# Mutating a nanobody against a Lactobacillus mucin-binding protein

A lysine in a loop near the end of the target chain lay within reach of the starting nanobody's CDR1, CDR3 and framework all at once. The target was a mucin-binding protein from Lactobacillus helveticus, possibly just one domain of it.

Target sequence: MKHGTVTYNPHDNPAKPGEPINPNDPNSPKVTDNDVDYSKSVKENIHYVGAGDQTPSDNVQNVTLTRSITVDRVTGNIISSTKWQPSQIDYK

Starting nanobody: QVQLQESGGGLVQAGGSLRLSCAASGSISNILVTGWYRQAPGKQRELLASINSLGGTEYADSVKDRFTISRDNAKNTVYLQINSLKPEDTAVYYCNSDIISSRGRMEEYWGQGTQVTVSS

In silico complex, binder last:
């Protein structure tokens, strides 16, 4: 029989390291830094703008990438994730 | 040390098919997800398909009716079957995996790429 799982991501189910993975079981494994490694920012230079002319703050676009991380609730092991993808949450 | 190696590329006539392989080796505890990307000269790298350790797959709309991603866990290998190839599919194809090493590090790894060239 498979264990239950929990999926962490920045928008639907964020978490903090040190919290019990199962809040109803204080002896459950704790959320780790790896469990919440689901958001990062990357810089993307606009390819068309001024090749060889660097205006970093004006020509750099920051793109937020997110993913979901799925954890076994019994062992605390990460069992799967989704690929990093651009976040689509930038307004209501 | 974790390494990804692509294979299966080559020269093929339009309408043909290839099966690309992405073999992972090294000190691996778990392969969480693998994606296939491609990049043609002068274009941005694009994600084509992904498969996770639970068997979930996702496809880019541009290829979902021609490409199929699959895996063989016994071989730590992910495949991309690419059918009905067109000259515009010409690119270097890359695999990318998020992997937990035996030492517990969770990191993203890229292969070196395999060239696919589709002639008319």
């Amino acid at each position: 029989m498979k264990h239950g799982t929990v999926t962490y991501n920045p928008h639907d189910n964020p978490a903090k390291p040190g919290e019990p993975i199962n809040p109803n079981d204080p002896n459950s494994p704790k959320v780790t830094d790896n469990d919440v490694d689901y958001s990062k920012s990357v810089k993307e230079n606009i390819h068309y703008v001024g090749a060889g002319d660097q205006t970093p703050s004006d020509n750099v676009q920051n793109v937020t990438l997110t993913r979901s991380i799925t954890v076994d609730r019994v062992t605390g092991n990460i069992i799967s994730s989704t690929k990093w993808q651009p976040s689509q949450i930038d307004y209501k | 040390q974790v390494q990804l190696q692509e294979s299966g590329g080559g020269l093929v006539q339009a309408g043909g098919s290839l099966r690309l392989s992405c073999a992972a080796s090294g000190s691996i505890s778990n392969i969480l997800v693998t994606g296939w990307y491609r990049q043609a000269p002068g274009k941005q790298r694009e994600l084509l398909a992904s498969i996770n350790s639970l068997g979930g797959t996702e496809y880019a709309d541009s290829v979902k009716d021609r490409f199929t991603i699959s895996r063989d866990n016994a071989k730590n290998t992910v495949y991309l079957q690419i059918n009905s190839l067109k000259p515009e599919d010409t690119a270097v194809y890359y695999c990318n995996s998020d992997i937990i090493s035996s030492r517990g590090r969770m990191e993203e790894y890229w292969g070196q790429g395999t060239q696919v060239t589709v002639s008319s």

All structures and binding effects described here were predicted by computation, and none was measured in a laboratory. Residues are numbered sequentially along each chain, without an antibody numbering scheme.

That lysine, K83, formed salt bridges with binder D98 and E108 and a hydrogen bond with binder N96. Just before it ran the target's I78 to T82 stretch, mostly strand, which met CDR1 and CDR2. Each mutant was made from the best design so far, called the template, and compared with it.

1. The first mutant combined N30R in CDR1 with R105G in CDR3. N30 had hydrogen-bonded to the backbone of target I78, while R105 had no steady contact. Per the model, the pair probably boosted affinity. R30 now rested against target I79, and G105 stayed clear of the target. Binder N52 and S53 gained hydrogen bonds to target S80, and N52 another to the S81 backbone, while M106 lost touch with target N34 and D37, and E108 with K40. A closer fit of CDR2 along the strand may explain the gain, though neither mutation can take sole credit. This became the template.

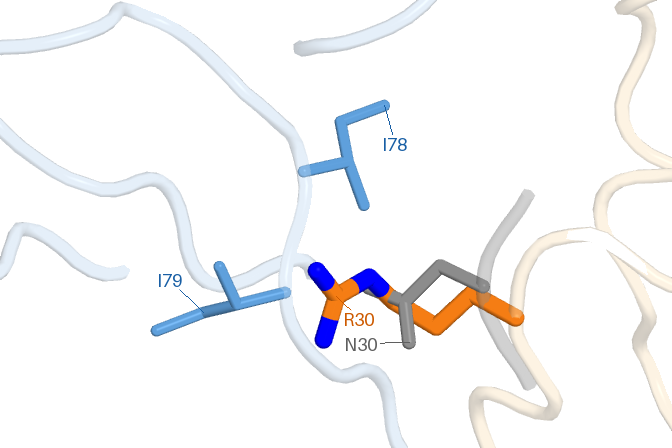
N30R beside target I78 and I79, with the old side chain gray, the new one orange and target residues blue. In every panel, a dashed line is a polar contact in that particular model; the discussion ignores those that don't recur across predictions.

2. N52T altered the CDR2 asparagine that hydrogen-bonded to target S80 and the S81 backbone. It seemed to hurt predicted binding badly, and the model could no longer place the nanobody with confidence. Threonine is polar too, but shorter and branched, so it probably could not reach both partners.

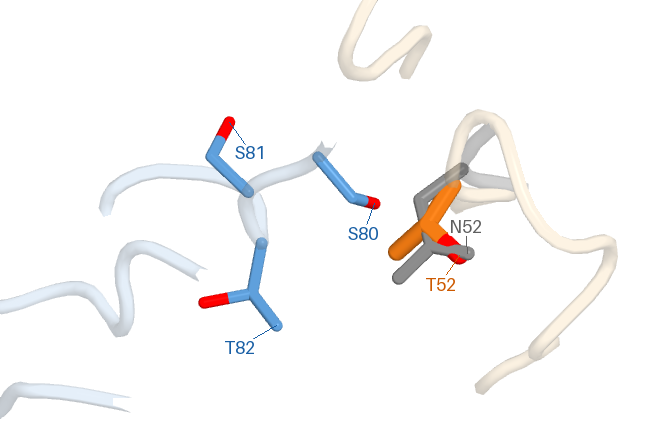
N52T near target S80, S81 and T82.

3. S50A in CDR2 and S97G in CDR3 replaced two serines that only grazed target K83. Bearing these substitutions, the binder was predicted to bind far less strongly, with no reliable pose. Such light contacts do not explain the loss, although either serine may have helped shape the binding surface.

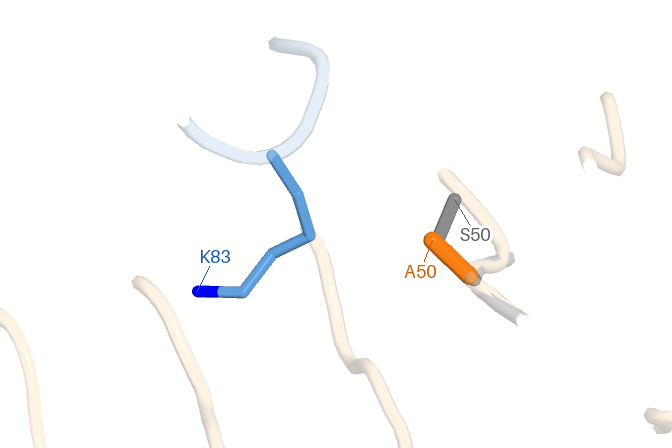
S50A near target K83.

4. V33M and L54N changed two hydrophobic contacts: V33 in CDR1 lay against target S81, T82 and K83, and L54 in CDR2 against T70 and S80. With both, the binder likely ranked far below the template, and its position became uncertain. Methionine may have been too long, or asparagine too polar to stand in for leucine.

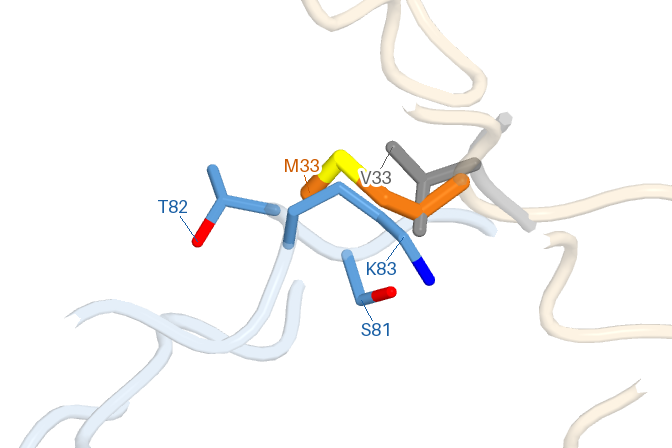
V33M near target S81, T82 and K83.

5. N96E and S97Y changed neighbors in CDR3. N96 both hydrogen-bonded to target K83 and pressed against it, while S97 brushed it. This mutant was expected to bind much less tightly than the template, and no convincing complex emerged. Glutamate complements lysine in charge, but its extra length, or the tyrosine's bulk, may have spoiled the fit.

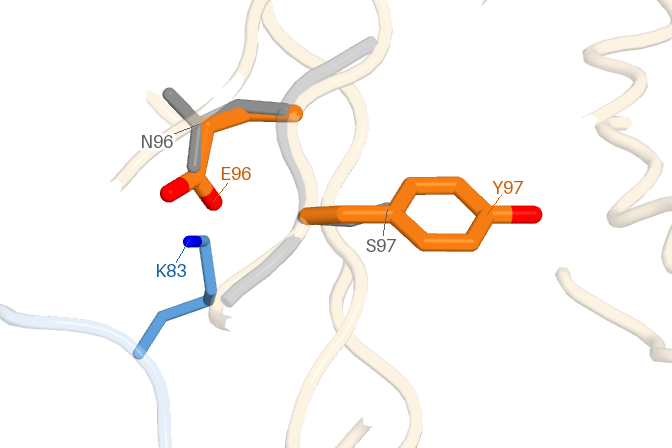
N96E and S97Y near target K83.

6. N96L changed the same K83-binding asparagine on its own. Edited this way, the binder was predicted to hold the target far less strongly, without a dependable pose. Leucine is similar in size but has no side-chain hydrogen-bonding group, which suggests that the amide mattered.

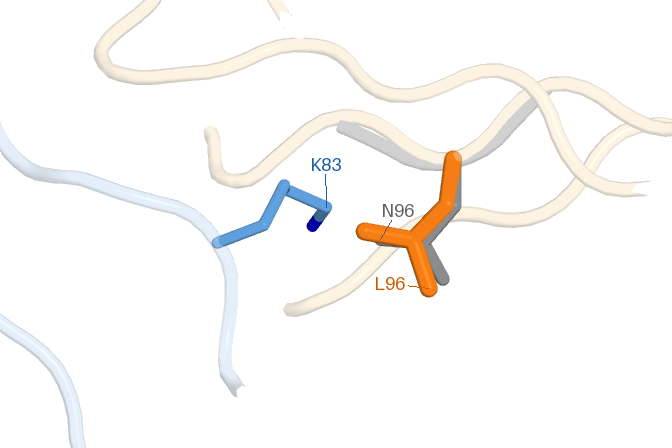
N96L near target K83.

7. R30K swapped the arginine resting on target I79 for lysine, and N96V again replaced the partner of K83. Per the model, the pair probably lowered affinity sharply, leaving the binding mode unresolved. Losing the N96 amide could account for this, so the result says little about lysine at position 30.

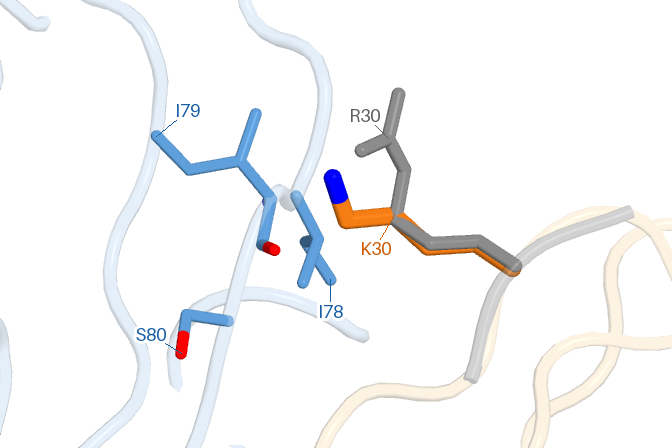
R30K near target I78, I79 and S80.

8. V33H put an imidazole ring where valine had nestled against target S81, T82 and K83. It seemed very damaging to computed binding, and the nanobody found no clear placement. Histidine, like the earlier methionine, is larger than valine, so this spot may have room only for a compact side chain.

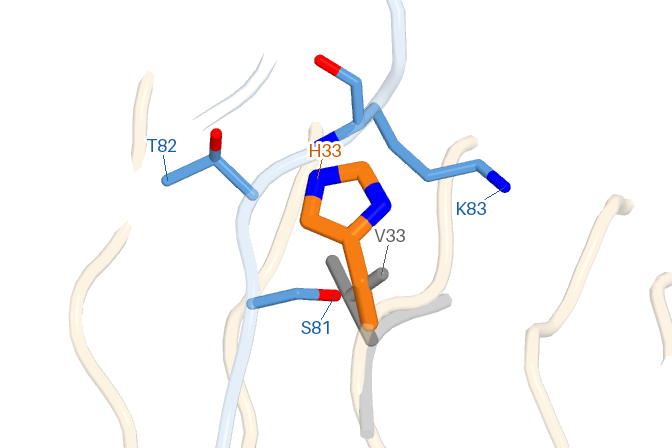
V33H near target S81, T82 and K83.

9. L32Y and S50R enlarged two side chains. L32 in CDR1 lay along target I78 through S81, and S50 skimmed K83. Bearing both, the binder was modelled as binding far more weakly, with no trustworthy pose. Tyrosine may have crowded the strand, or arginine may have brought unwelcome bulk and positive charge near the lysine.

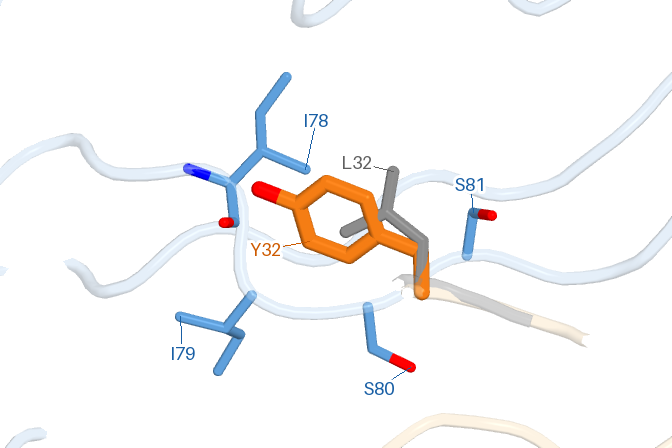
L32Y near target I78, I79, S80 and S81.

10. L32Q and S50G revisited that strand-hugging leucine and the serine beside target K83. With this pair, the predicted ranking fell far below the template, and the pose was again uncertain. Glutamine is a poor chemical match for the target's two isoleucines, though removing the serine side chain may also have contributed.

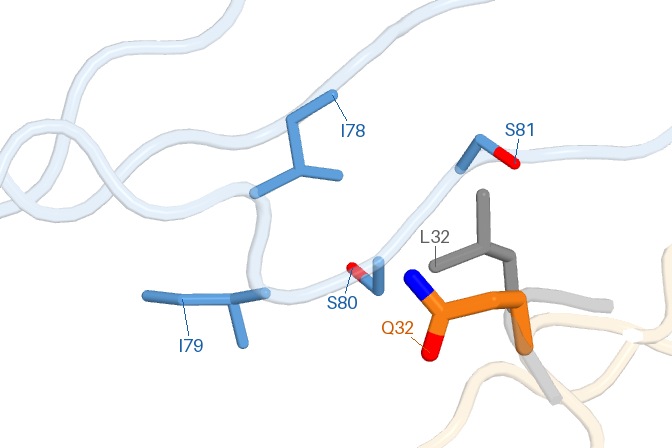
L32Q near target I78, I79, S80 and S81.

11. T34N changed a CDR1 threonine that had only a glancing contact with target K83. The mutant was expected to bind much less tightly, and the model settled on no pose. The contacts do not explain this; threonine may have supported the local backbone shape.

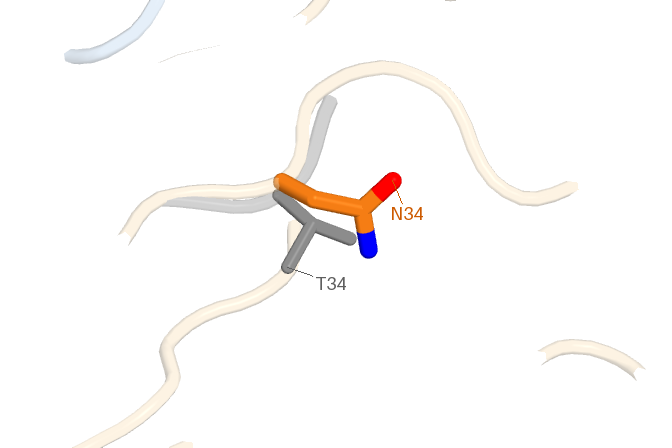
T34N, with no target residue close enough to be drawn.

12. N52T and N96R replaced the asparagines bonded to target S80 and S81 and to K83, respectively. So edited, the binder was predicted to bind far less strongly and could not be placed reliably. N52T had done as much alone, so any repulsion between arginine and K83 remains conjecture.

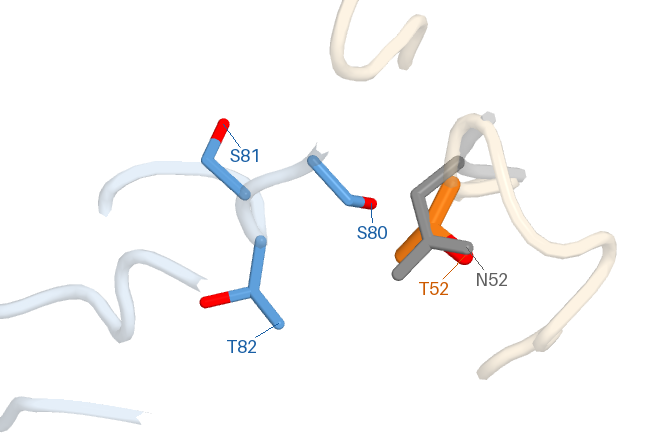
N52T near target S80, S81 and T82.

13. G35Y added an aromatic side chain to a CDR1 glycine at the fringe of target K83. Per the model, it probably cut affinity steeply, and no well-defined complex remained. The ring may have taken up space needed by the lysine or by neighboring binder residues.

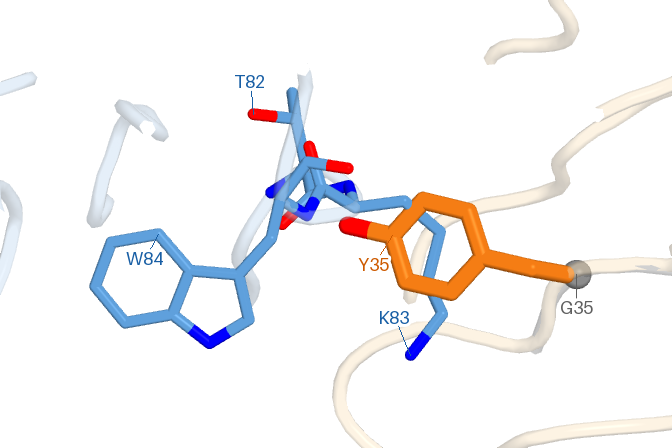
G35Y near target T82, K83 and W84.

14. L32I exchanged the leucine lying along target I78 through S81 for its isomer. It seemed to hurt predicted binding, though less than the earlier mutants at this position. The pose shifted, and I32 touched only I78 and S80. Binder V33 lost target S81 and T82, R30 moved from I79 to N77, and S53 gained packing and a backbone-to-backbone hydrogen bond with I79. Branching closer to the backbone apparently changed how CDR1 sat on the strand, so shape seemed to matter as well as hydrophobicity. The template stayed as it was.

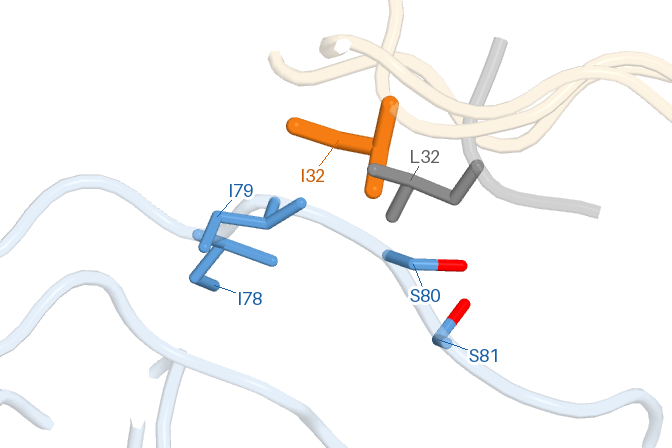
L32I near target I78, I79, S80 and S81.

15. I100V trimmed one carbon from a CDR3 side chain that leaned on target I78. Bearing this substitution, the binder was predicted to bind more strongly. V100 made only faint contact with I78, so added packing there does not explain the gain. Perhaps the smaller residue let the loop settle more comfortably. This became the new template, carrying N30R and R105G forward.

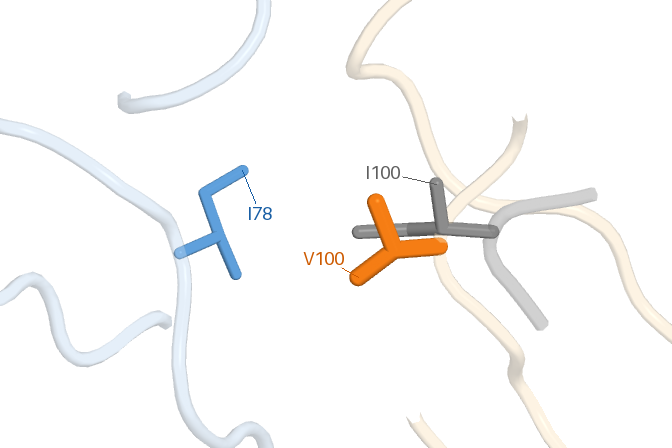
I100V near target I78.

16. D98G removed the CDR3 aspartate that formed a salt bridge with target K83. With it, the binder likely ranked far below the template, and the model offered no credible pose. Losing the lysine's charge partner is the simplest explanation, though glycine may also have loosened the loop.

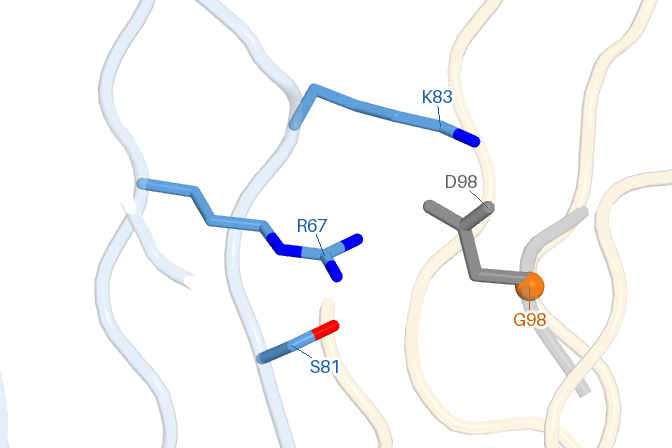
D98G near target R67, S81 and K83.

17. N96S and S97R came together. N96 now held target K83 through both backbone and side-chain hydrogen bonds as well as packing, while S97 remained peripheral. The mutant was expected to bind far less tightly, and its placement was unclear. Serine may have been too short to replace the amide, or arginine may have repelled the lysine.

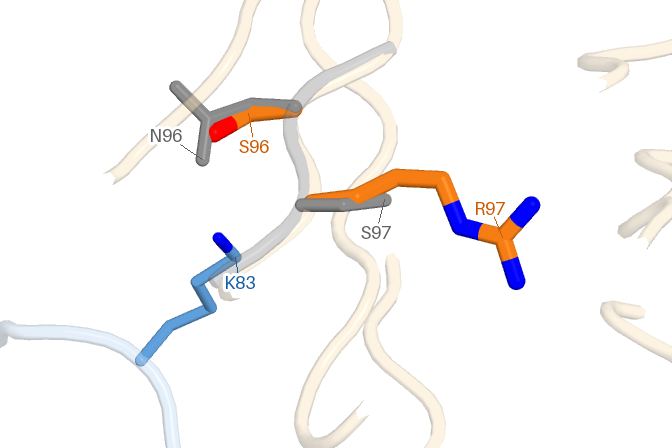
N96S and S97R near target K83.

18. N52G and L54F changed the CDR2 residues that hydrogen-bonded to target S80 and S81 and covered T70 and S80, respectively. Edited this way, the binder was predicted to bind much less strongly, with no firm pose. Glycine cannot supply the asparagine's side-chain bonds, which could be reason enough, whatever the phenylalanine did.

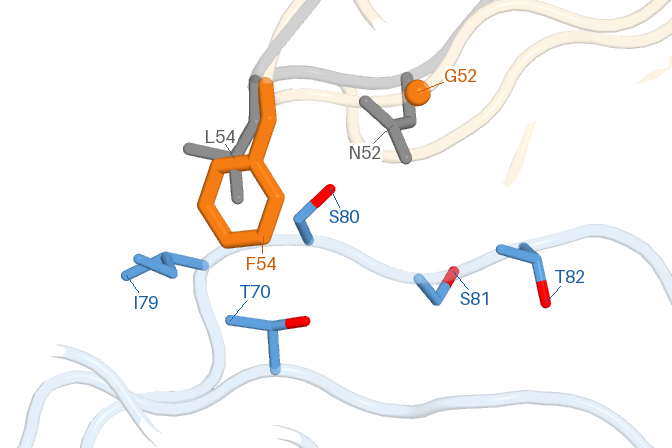
L54F and N52G near target T70, I79, S80, S81 and T82.

19. L54Y replaced the leucine over target T70 and S80, and D98L the aspartate paired with K83. Per the model, the two probably lowered affinity greatly, and no orientation stood out. As with D98G, the salt bridge could no longer form, so the tyrosine's own effect is unknown.

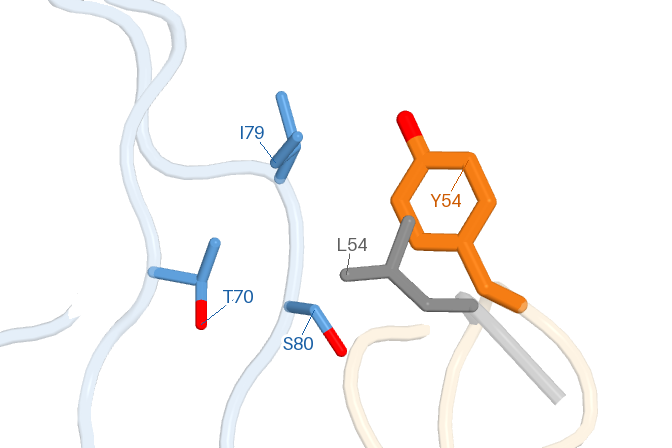
L54Y near target T70, I79 and S80.

The best design overall was mutant 15, carrying N30R, I100V and R105G. It was predicted to bind far better than the starting nanobody, with moderate confidence in the modelled interface.

Final nanobody: QVQLQESGGGLVQAGGSLRLSCAASGSISRILVTGWYRQAPGKQRELLASINSLGGTEYADSVKDRFTISRDNAKNTVYLQINSLKPEDTAVYYCNSDIVSSRGGMEEYWGQGTQVTVSS

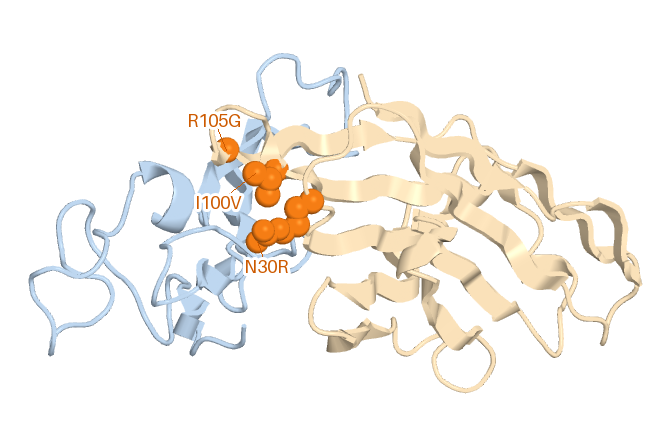
The whole final complex, with the target pale blue, the binder pale orange and the side chains that differ from the start as orange spheres.

In that complex, binder R30 both rested on target I79 and hydrogen-bonded to the I78 backbone. Around the edges, binder L47 and E58 met target Q85, G104 bonded through its backbone to target N34, and M106 lay against R67, I69 and S81.

The predictions favored a binder that followed the target's I78 to T82 stretch and met K83 with polar partners. For the lysine, that meant an amide at binder position 96 and a negative charge at 98. Along the strand, it meant leucine at 32, a compact valine at 33 and asparagine at 52, with S53 adding hydrogen bonds. Valine was preferred to isoleucine at 100, and R30 and G105 were favored as a pair. L54, S50 and S97 looked safest left alone, although none was changed by itself. The predictions argued against removing the hydrogen bonds or the salt bridge, adding bulk at 33 or 35, and assuming that a lightly touching residue such as binder T34 was free to vary.